Scientist: The target is a GntR family transcriptional regulator from Neorhizobium galegae bv. officinalis.

Target sequence: MQDSDLYPTAPDKAAEAYHRIKAALYRHRHRPGAFLNIRVLAAKMRVSPTPVREALIRLADEDIIGFTRGRGYVAKALDLEEVAGDYEMALTMARLAIERDPSAPFQSVSDLRPDFATDVRGLDEAEAALAASYVENLYDRIAILSGNVRLIRNMRQFSDRTTHIRQFGLMSAPPFFSLVNQMSMFEDAMIAGNRTAAIAILEDQIRRKIRGLQDLIKELNLRAQQARVPLEDLL

Starting minibinder: MKKDDDDDDDKKKKKKEEYEKIFKEFLKIKDEYKEKYDELVDKGRLNSELLKFANSFSKLVKKAKKYYRELNR

This is the structural model for those sequences.
């Protein structure tokens, strides 16, 4: 009889495990394709295996980690065709959302807009995270225009899956000004009610991003492979 | 002369430590925002409430940006 398992004493432990493992994964210092051992992770986090298993299930459902029959949960390498497809789907979702209700207001949150423009060298890690947050918040606000919970959830999942590519691109020098400038122009067009211009700007930005993905993904995967750090050391 | 170099090194170490603290707090707040956003979406809340929550996150990010700029002057 496992009645005690029906009411876990600490649902916060599963949420904490999820966030700690996700934060470690997002550092991108661990080996891609590495097996994620539930018992090792639980020992490092000083929790039982149950909240860790629940966290890994959630991470896999969000496509942050993979699942391989016979190996279990695995850290994913970035795949060019998958990532390009993610951007194509994000554009489709964004266009639908922008076109759904032309009368819906689009509120500015200029506080998030990057203000470290004009430096031609790549951003540091904190600057890249701030700039990525601006872009991802714009995607959130686009998705909310749709009133479609499935679209809203899928757009957030897109942002979460691609955030490290976005940040690395911003740290890699000159192309980052194009992304931030284009998304600022997109925001301005949306505020002005010019949905046609906003969609055109977003389409151009995403096409440019896709053209640059091969080099970014090759470099990200190479760095992660060379680091050879086990995920449990990053917790 | 050597005192001036030591003072500058100490000031740089303090700024780096404070920057690392702020960056870790920013990452934590970013993750909390993402989870709270997911909760509001799962509950089927009104779009205006989701926008108000997203705008509240922007205030936190603005505070982090100001702090980051002060530490990197």
């Amino acid at each position: 009889m496992q009645d005690s398992d029906l009411y876990p004493t600490a649902p916060d432990k599963a949420a904490e495990a999820y966030h700690r493992i996700k934060a470690a994964l997002y550092r991108h210092r661990h080996r891609p394709g590495a097996f994620l051992n539930i018992r090792v992770l639980a020992a490092k986090m000083r929790v039982s295996p149950t909240p860790v298993r629940e966290a890994l299930i959630r991470l896999a459902d969000e496509d942050i980690i993979g699942f391989t029959r016979g190996r279990g949960y695995v850290a994913k390498a970035l795949d060019l065709e998958e990532v390009a497809g993610d951007y194509e789907m994000a554009l489709t979702m964004a266009r639908l959302a922008i076109e759904r209700d032309p009368s819906a207001p689009f509120q500015s949150v200029s506080d998030l807009r990057p203000d470290f423009a004009t430096d031609v060298r790549g951003l540091d890690e904190a600057e890249a995270a701030l700039a990525a947050s601006y872009v991802e918040n714009l995607y959130d606000r686009i998705a909310i225009l749709s009133g479609n919970v499935r679209l809203i959830r899928n757009m957030r999942q897109f942002s979460d899956r691609t955030t490290h590519i976005r940040q690395f691109g911003l740290m890699s020098a000159p192309p980052f000004f194009s992304l931030v400038n284009q998304m600022s122009m997109f925001e301005d067009a949306m505020i002005a009610g010019n949905r046609t211009a906003a969609i055109a700007i977003l389409e151009d930005q995403i096409r440019r991003k896709i053209r640059g993905l091969q080099d970014l993904i090759k470099e990200l995967n190479l760095r992660a492979q060379q680091a050879r750090v086990p995920l449990e050391d990053l917790l | 002369m050597k005192k001036d170099d030591d003072d500058d090194d100490d000031k740089k170490k303090k700024k780096k430590e404070e920057y690392e603290k702020i960056f870790k707090e920013f990452l934590k707040i970013k993750d909390e925002y993402k989870e709270k956003y997911d909760e509001l979406v799962d509950k089927g809340r009104l779009n205006s409430e989701l926008l108000k929550f997203a705008n509240s996150f922007s205030k936190l990010v603005k505070k982090a940006k100001k702090y980051y700029r002060e530490l990197n002057r």

Colleague: All structures and binding outcomes here are computed predictions, not measurements.

Scientist: What is the impact of the binder substitutions Tyr33Phe and Tyr37Met on binding strength?

Colleague: Predicted strength is essentially unaffected, so the starting design stays. On the binder's first helix, position 33 loses its hydroxyl and its hydrogen bond to target Asp140. Tyr37 lies against target Asp140, Ile144, Ile152 and Arg156, while methionine keeps only Arg156. New bonds to that arginine from binder Asp38 and the Lys34 backbone may compensate.

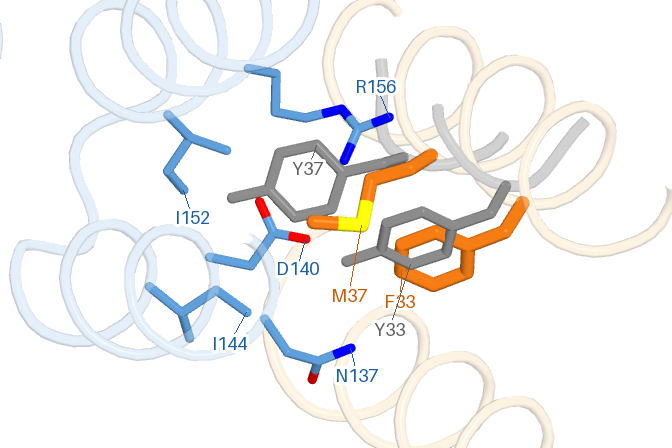
Tyr33Phe and Tyr37Met near target Asp140, Ile144, Ile152 and Arg156, with old side chains gray, new ones orange and target residues blue. Each close-up shows one of several predicted models, with close polar atoms joined by dashes; a bond that most other predictions lack is treated as absent in the text.

Scientist: Is binding lower or higher after Tyr33Phe with Glu35Gln?

Colleague: Much lower in the prediction, and the mutant is dropped. It has no reliable placement on the target. Phenylalanine cannot make the Asp140 hydrogen bond, but that loss is tolerated in the previous mutant, and binder Glu35 only grazes target His19. The contacts leave this drop unexplained.

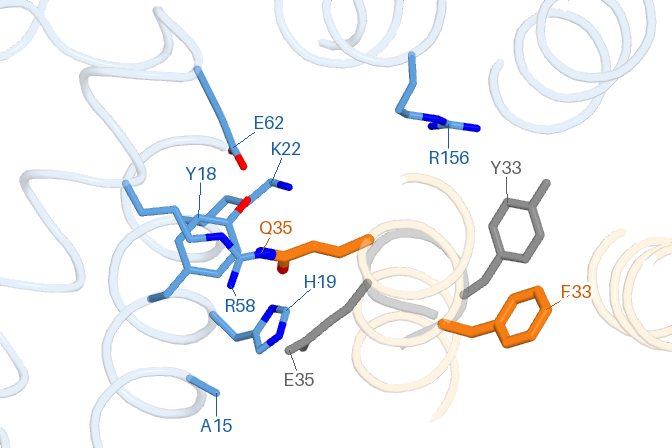
Tyr33Phe and Glu35Gln overlaid on the earlier pose, near target His19, Lys22 and Arg156.

Scientist: Does Glu35Ala alone make a better or a worse binder?

Colleague: Neither; predicted binding stays comparable, and Glu35 is retained. The faint touch on target His19 disappears, while binder Leu50 picks up target Ile152. The charge at position 35 appears dispensable here.

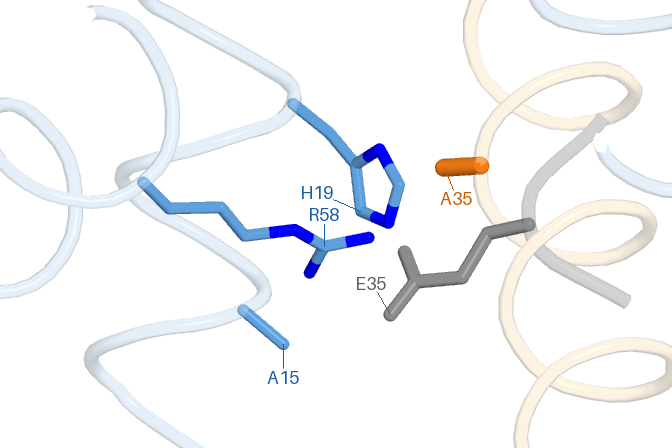
Glu35Ala near target Ala15, His19 and Arg58.

Scientist: How does Tyr67Arg affect binding strength?

Colleague: Predicted strength increases, making this the best design so far. Neither side chain at this second-helix position holds a contact with the target. Elsewhere, binder Tyr19 gains contact with target Asp124, and binder Asn55 with target Val109. Any benefit is presumably indirect.

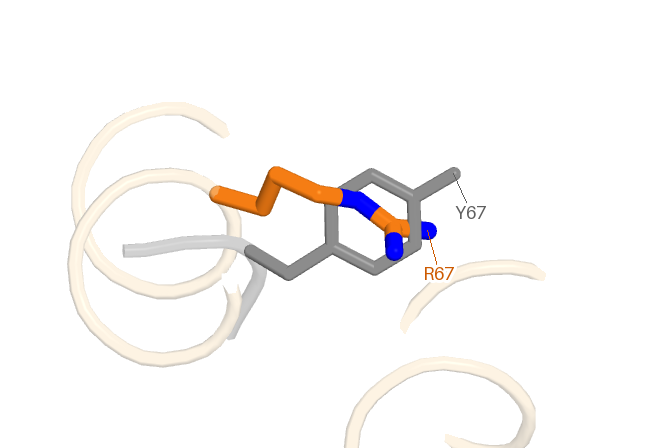
Tyr67Arg, with no target residue close enough to be drawn.

Scientist: Is binding lower or higher once Phe57Leu and Lys62Leu are added?

Colleague: Essentially the same in the model, so neither is kept. On the second helix, position 57 trades target Leu112 and Ser133 for Asn137. Position 62 gives up a salt bridge to target Asp111 for nonpolar contact with Leu112 and Pro114. These exchanges may roughly cancel.

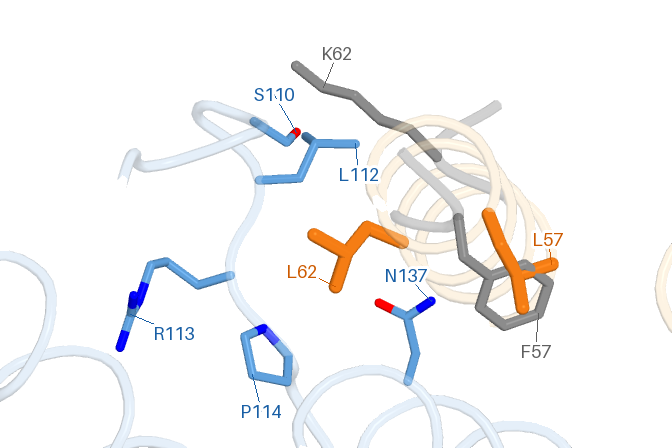
Phe57Leu and Lys62Leu near target Leu112, Pro114 and Asn137, with the old binder overlaid on the new pose.

Scientist: Do Leu50Asn and Lys65Glu give a better or a worse binder?

Colleague: A far worse one, by prediction, with no trustworthy bound arrangement, so both are discarded. Binder Leu50 rests against target Ile144, a hydrophobic partner poorly suited to asparagine. Binder Lys65 touches target Leu130 and hydrogen bonds to the backbone of Asp111 and Arg113, where glutamate could not act as a donor. Either substitution could be responsible.

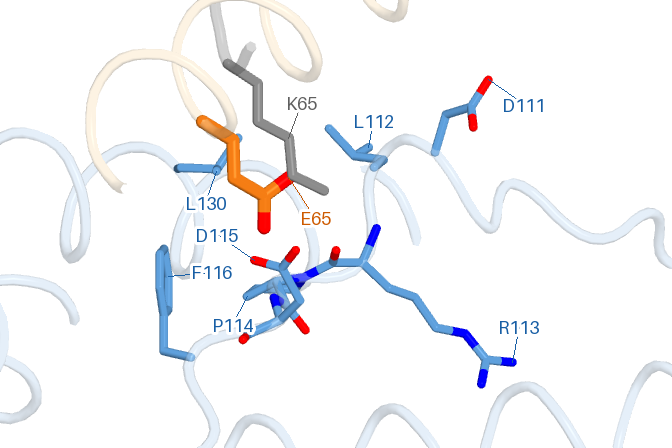
Lys65Glu overlaid on the earlier pose, near target Asp111, Arg113 and Leu130.

Scientist: What do Tyr68His and Arg69Asn do to binding strength?

Colleague: Predicted strength falls sharply, and both are left behind. Near the end of the second helix, Tyr68 hydrogen bonds to target Asp124 and Glu127, whereas the shorter histidine keeps only the bond to Asp124. Arg69's salt bridge to target Asp115 becomes a neutral hydrogen bond. This acidic patch may need both reach and positive charge.

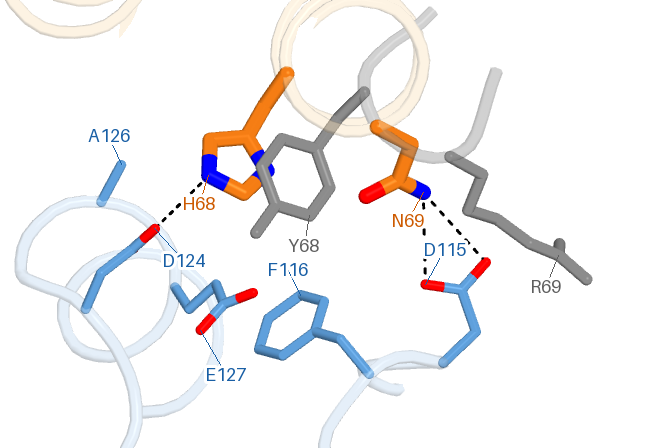
Tyr68His and Arg69Asn beside target Asp115, Asp124 and Glu127.

Scientist: Is binding lower or higher with Leu51Trp and Phe57Met?

Colleague: Far lower, as modelled, so neither carries forward. Binder Leu51 nestles against target Arg141 and Ile144, but tryptophan lies against Gln107 instead, perhaps because it is too bulky. Met57 loses the phenylalanine's contacts with target Leu112 and Ser133. The second helix thus gives up packing in both places, and the blame cannot be divided.

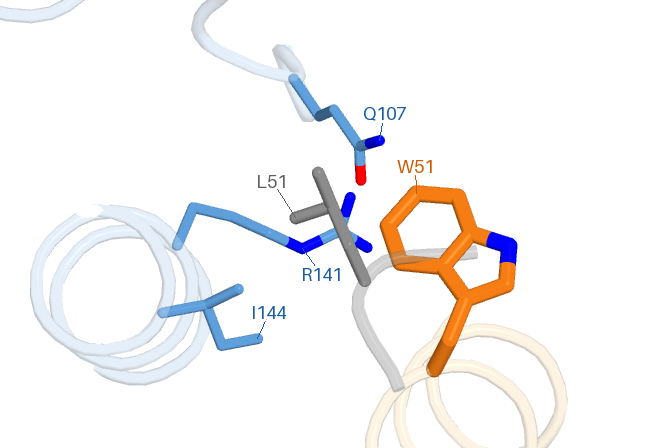
Leu51Trp among target Gln107, Arg141 and Ile144.

Scientist: Is the mutant combining Leu50Asn and Tyr68His a better or a worse binder?

Colleague: It is predicted to be much worse and is set aside. No dependable pose emerges. The substitutions plausibly disturb both ends of the second helix, at target Ile144 and at Asp124 and Glu127. Each now appears in two poor mutants, but never alone.

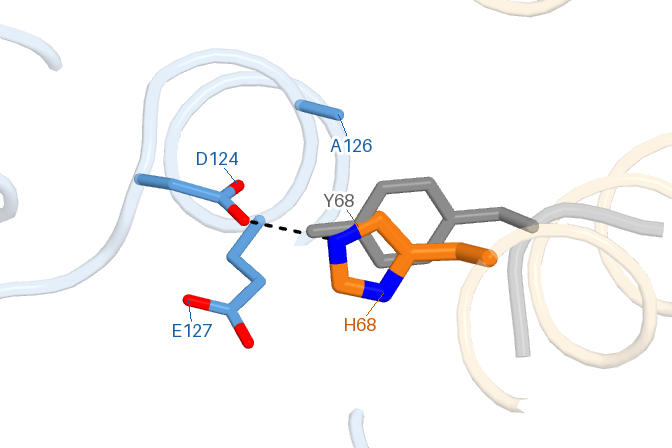
Tyr68His near target Asp124, Ala126 and Glu127.

Scientist: What is the effect of Val41Ser and Ser58Ala?

Colleague: Computed binding strength drops steeply, and the pair is not kept. Val41, late in the first helix, sits against target Ile152 and Arg153, which the small polar serine only brushes. Position 58 touches target Leu112 either way. That points toward position 41, although the pair cannot prove it.

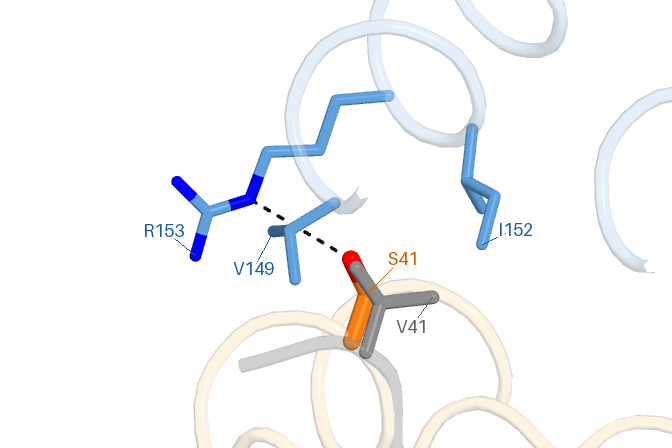
Val41Ser facing target Val149, Ile152 and Arg153.

Scientist: Is binding lower or higher after Lys3Pro and Lys34Ile?

Colleague: Higher in the prediction, and both join Tyr67Arg in the best design so far. Position 3, in the binder's opening loop, stays clear of the target. Position 34 exchanges a salt bridge to target Asp160 for contact with Arg156, whose long side chain offers isoleucine some nonpolar surface. Binder Lys30 also gains bonds to target Glu136 and Thr163. The first helix may sit better, but neither substitution is isolated.

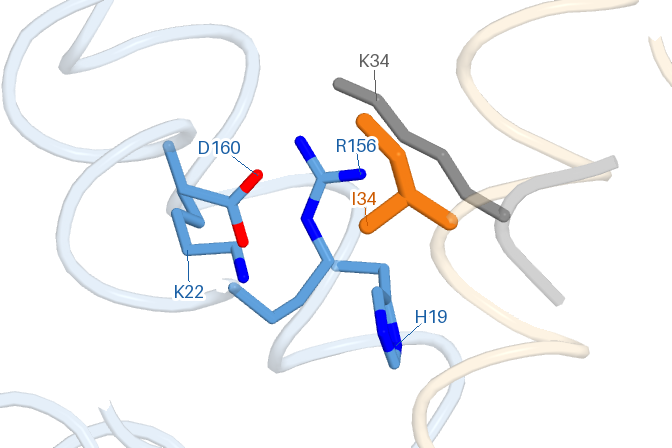
Lys34Ile near target Arg156 and Asp160.

Scientist: Does Tyr37Met by itself now make a better or a worse binder?

Colleague: A worse one, by prediction, so Tyr37 stays. Methionine keeps target Arg156 but loses Asp140 and Ile152, and binder Ile34, Leu50 and Leu51 also lose contacts. The broad ring seems to support the surrounding packing. The first mutant tolerates this substitution, with Phe33 and Lys34 present, so its cost apparently depends on context.

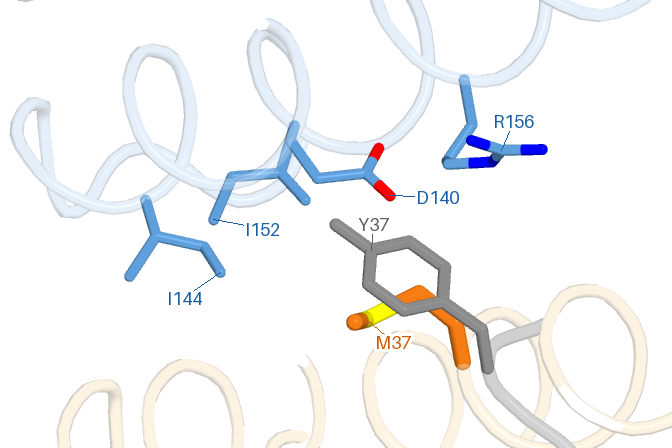
Tyr37Met among target Asp140, Ile144, Ile152 and Arg156.

Scientist: How do Gly44Gln and Arg69Lys affect binding strength?

Colleague: Predicted strength hardly changes, and neither is adopted. Gln44, in the loop between the binder's helices, only skims target Val149. Lys69 preserves the salt bridge to target Asp115, suggesting that either positive side chain serves.

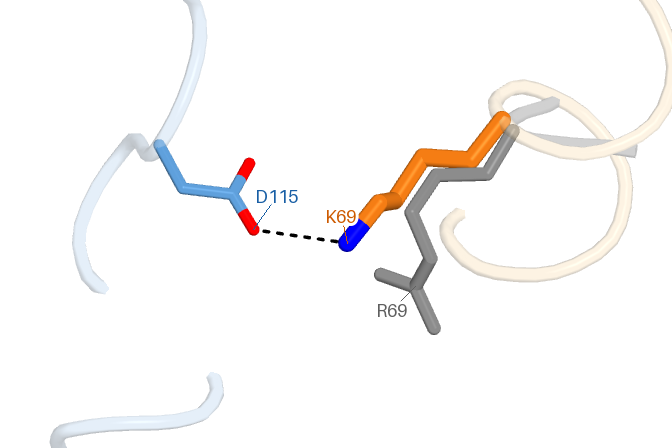
Arg69Lys beside target Asp115.

Scientist: Is binding lower or higher with Phe23Leu and Leu27Tyr?

Colleague: Predicted binding is higher, and this becomes the best design so far. On the first helix, Leu23 keeps the phenylalanine's contacts with target Glu125 and Ala126. Binder Leu27 has no lasting partner, but tyrosine lies against target Arg27 and Ala129 and hydrogen bonds to Glu125 and Gln167. Binder Asp31 also gains a salt bridge to target Arg27. A ring with a polar tip seems suited to this mixed surface, though Leu23 may contribute too.

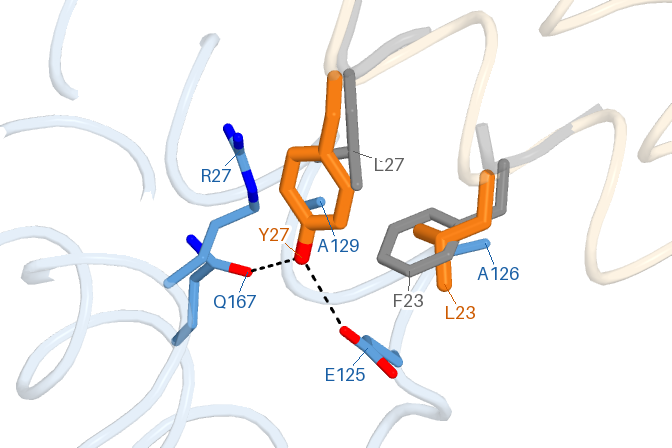
Phe23Leu and Leu27Tyr near target Arg27, Glu125, Ala126, Ala129 and Gln167.

Scientist: Do Tyr19Glu and Asp31Gly make it a better or a worse binder?

Colleague: Much worse, the model predicts, so both are dropped. Binder Tyr19 rests on target Asp124 and Ala126 and hydrogen bonds along that stretch. Glutamate loses all of this and may be repelled by the nearby acids. Gly31 forfeits the salt bridge to target Arg27 and could loosen the helix, despite a new backbone bond to target His19.

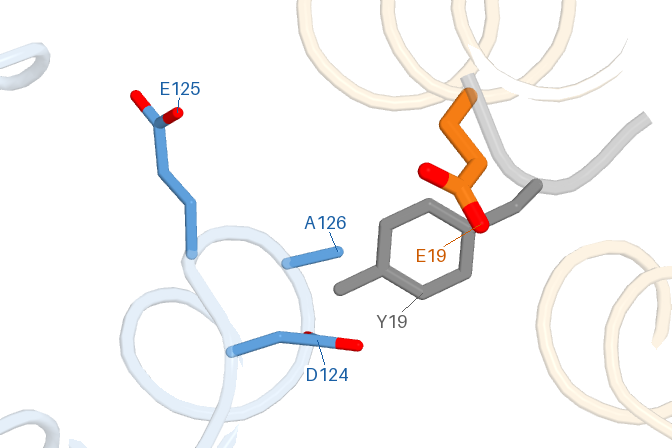
Tyr19Glu near target Asp124, Glu125 and Ala126.

Scientist: What is the impact of Asn47Val?

Colleague: Predicted binding strength is about the same, and Asn47 remains. In the binder's connecting loop, valine settles against target Ile144, which asparagine only grazes. Binder Leu50 and Leu51 already cover that residue, perhaps leaving little to gain.

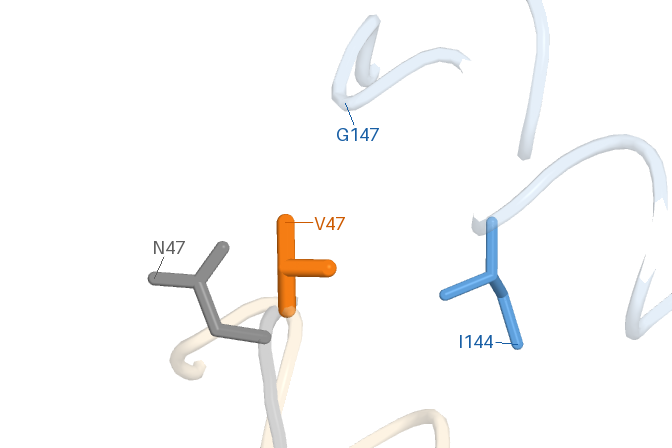
Asn47Val near target Ile144 and Gly147.

Scientist: Is binding lower or higher when Asn47Val comes with Ser58Ala?

Colleague: Neither; the prediction matches the best design so far, which stands. Val47 again meets target Ile144, and Ala58 keeps serine's contacts with target Asp111 and Leu112. The hydroxyl seems unnecessary, which strengthens the suspicion that Val41Ser drives the earlier drop.

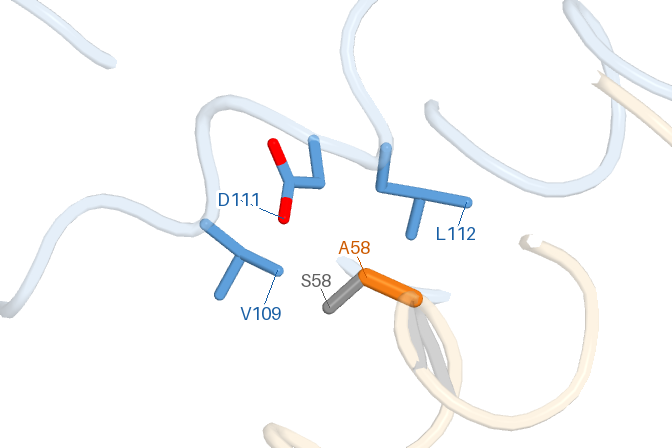
Ser58Ala near target Val109, Asp111 and Leu112.

Scientist: Which design is best overall?

Colleague: The one carrying Lys3Pro, Phe23Leu, Leu27Tyr, Lys34Ile and Tyr67Arg. It is predicted to bind far better than the starting design, with a confidently modelled interface.

Final sequence: MKPDDDDDDDKKKKKKEEYEKILKEFYKIKDEYIEKYDELVDKGRLNSELLKFANSFSKLVKKAKKRYRELNR

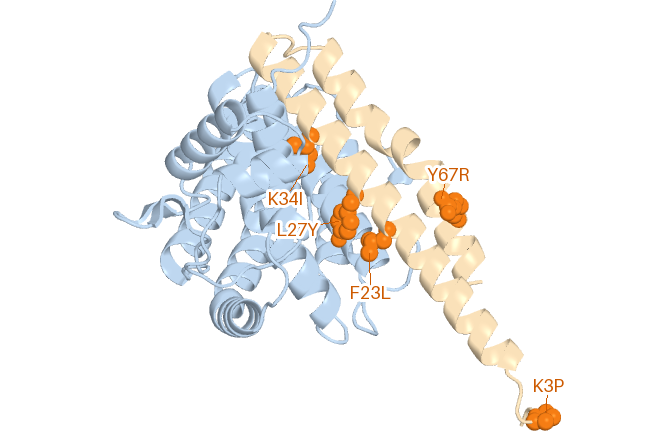
The final complex, with the target pale blue, the binder pale orange and the side chains that differ from the start as orange spheres.

Scientist: What does this target want from a binder?

Colleague: The predictions favor tyrosines where packing and hydrogen bonding combine: binder positions 19 and 68 around target Asp124 and Ala126, and position 27 between target Arg27, Glu125 and Gln167. They also favor Tyr37 and moderately sized hydrophobic residues at binder positions 34, 41, 50 and 51, covering the target surface around Ile144, Ile152 and Arg156. Lysine at binder position 65 suits the target backbone near Asp111, and arginine or lysine at 69 suits target Asp115. Binder positions 35, 47 and 58 look more forgiving.

The predictions disfavor mutants with polar residues at 41 or 50, tryptophan at 51, glutamate at 19 or 65, or shorter side chains at 68 and 69. Those warnings come from paired substitutions, so each individual cost remains an inference.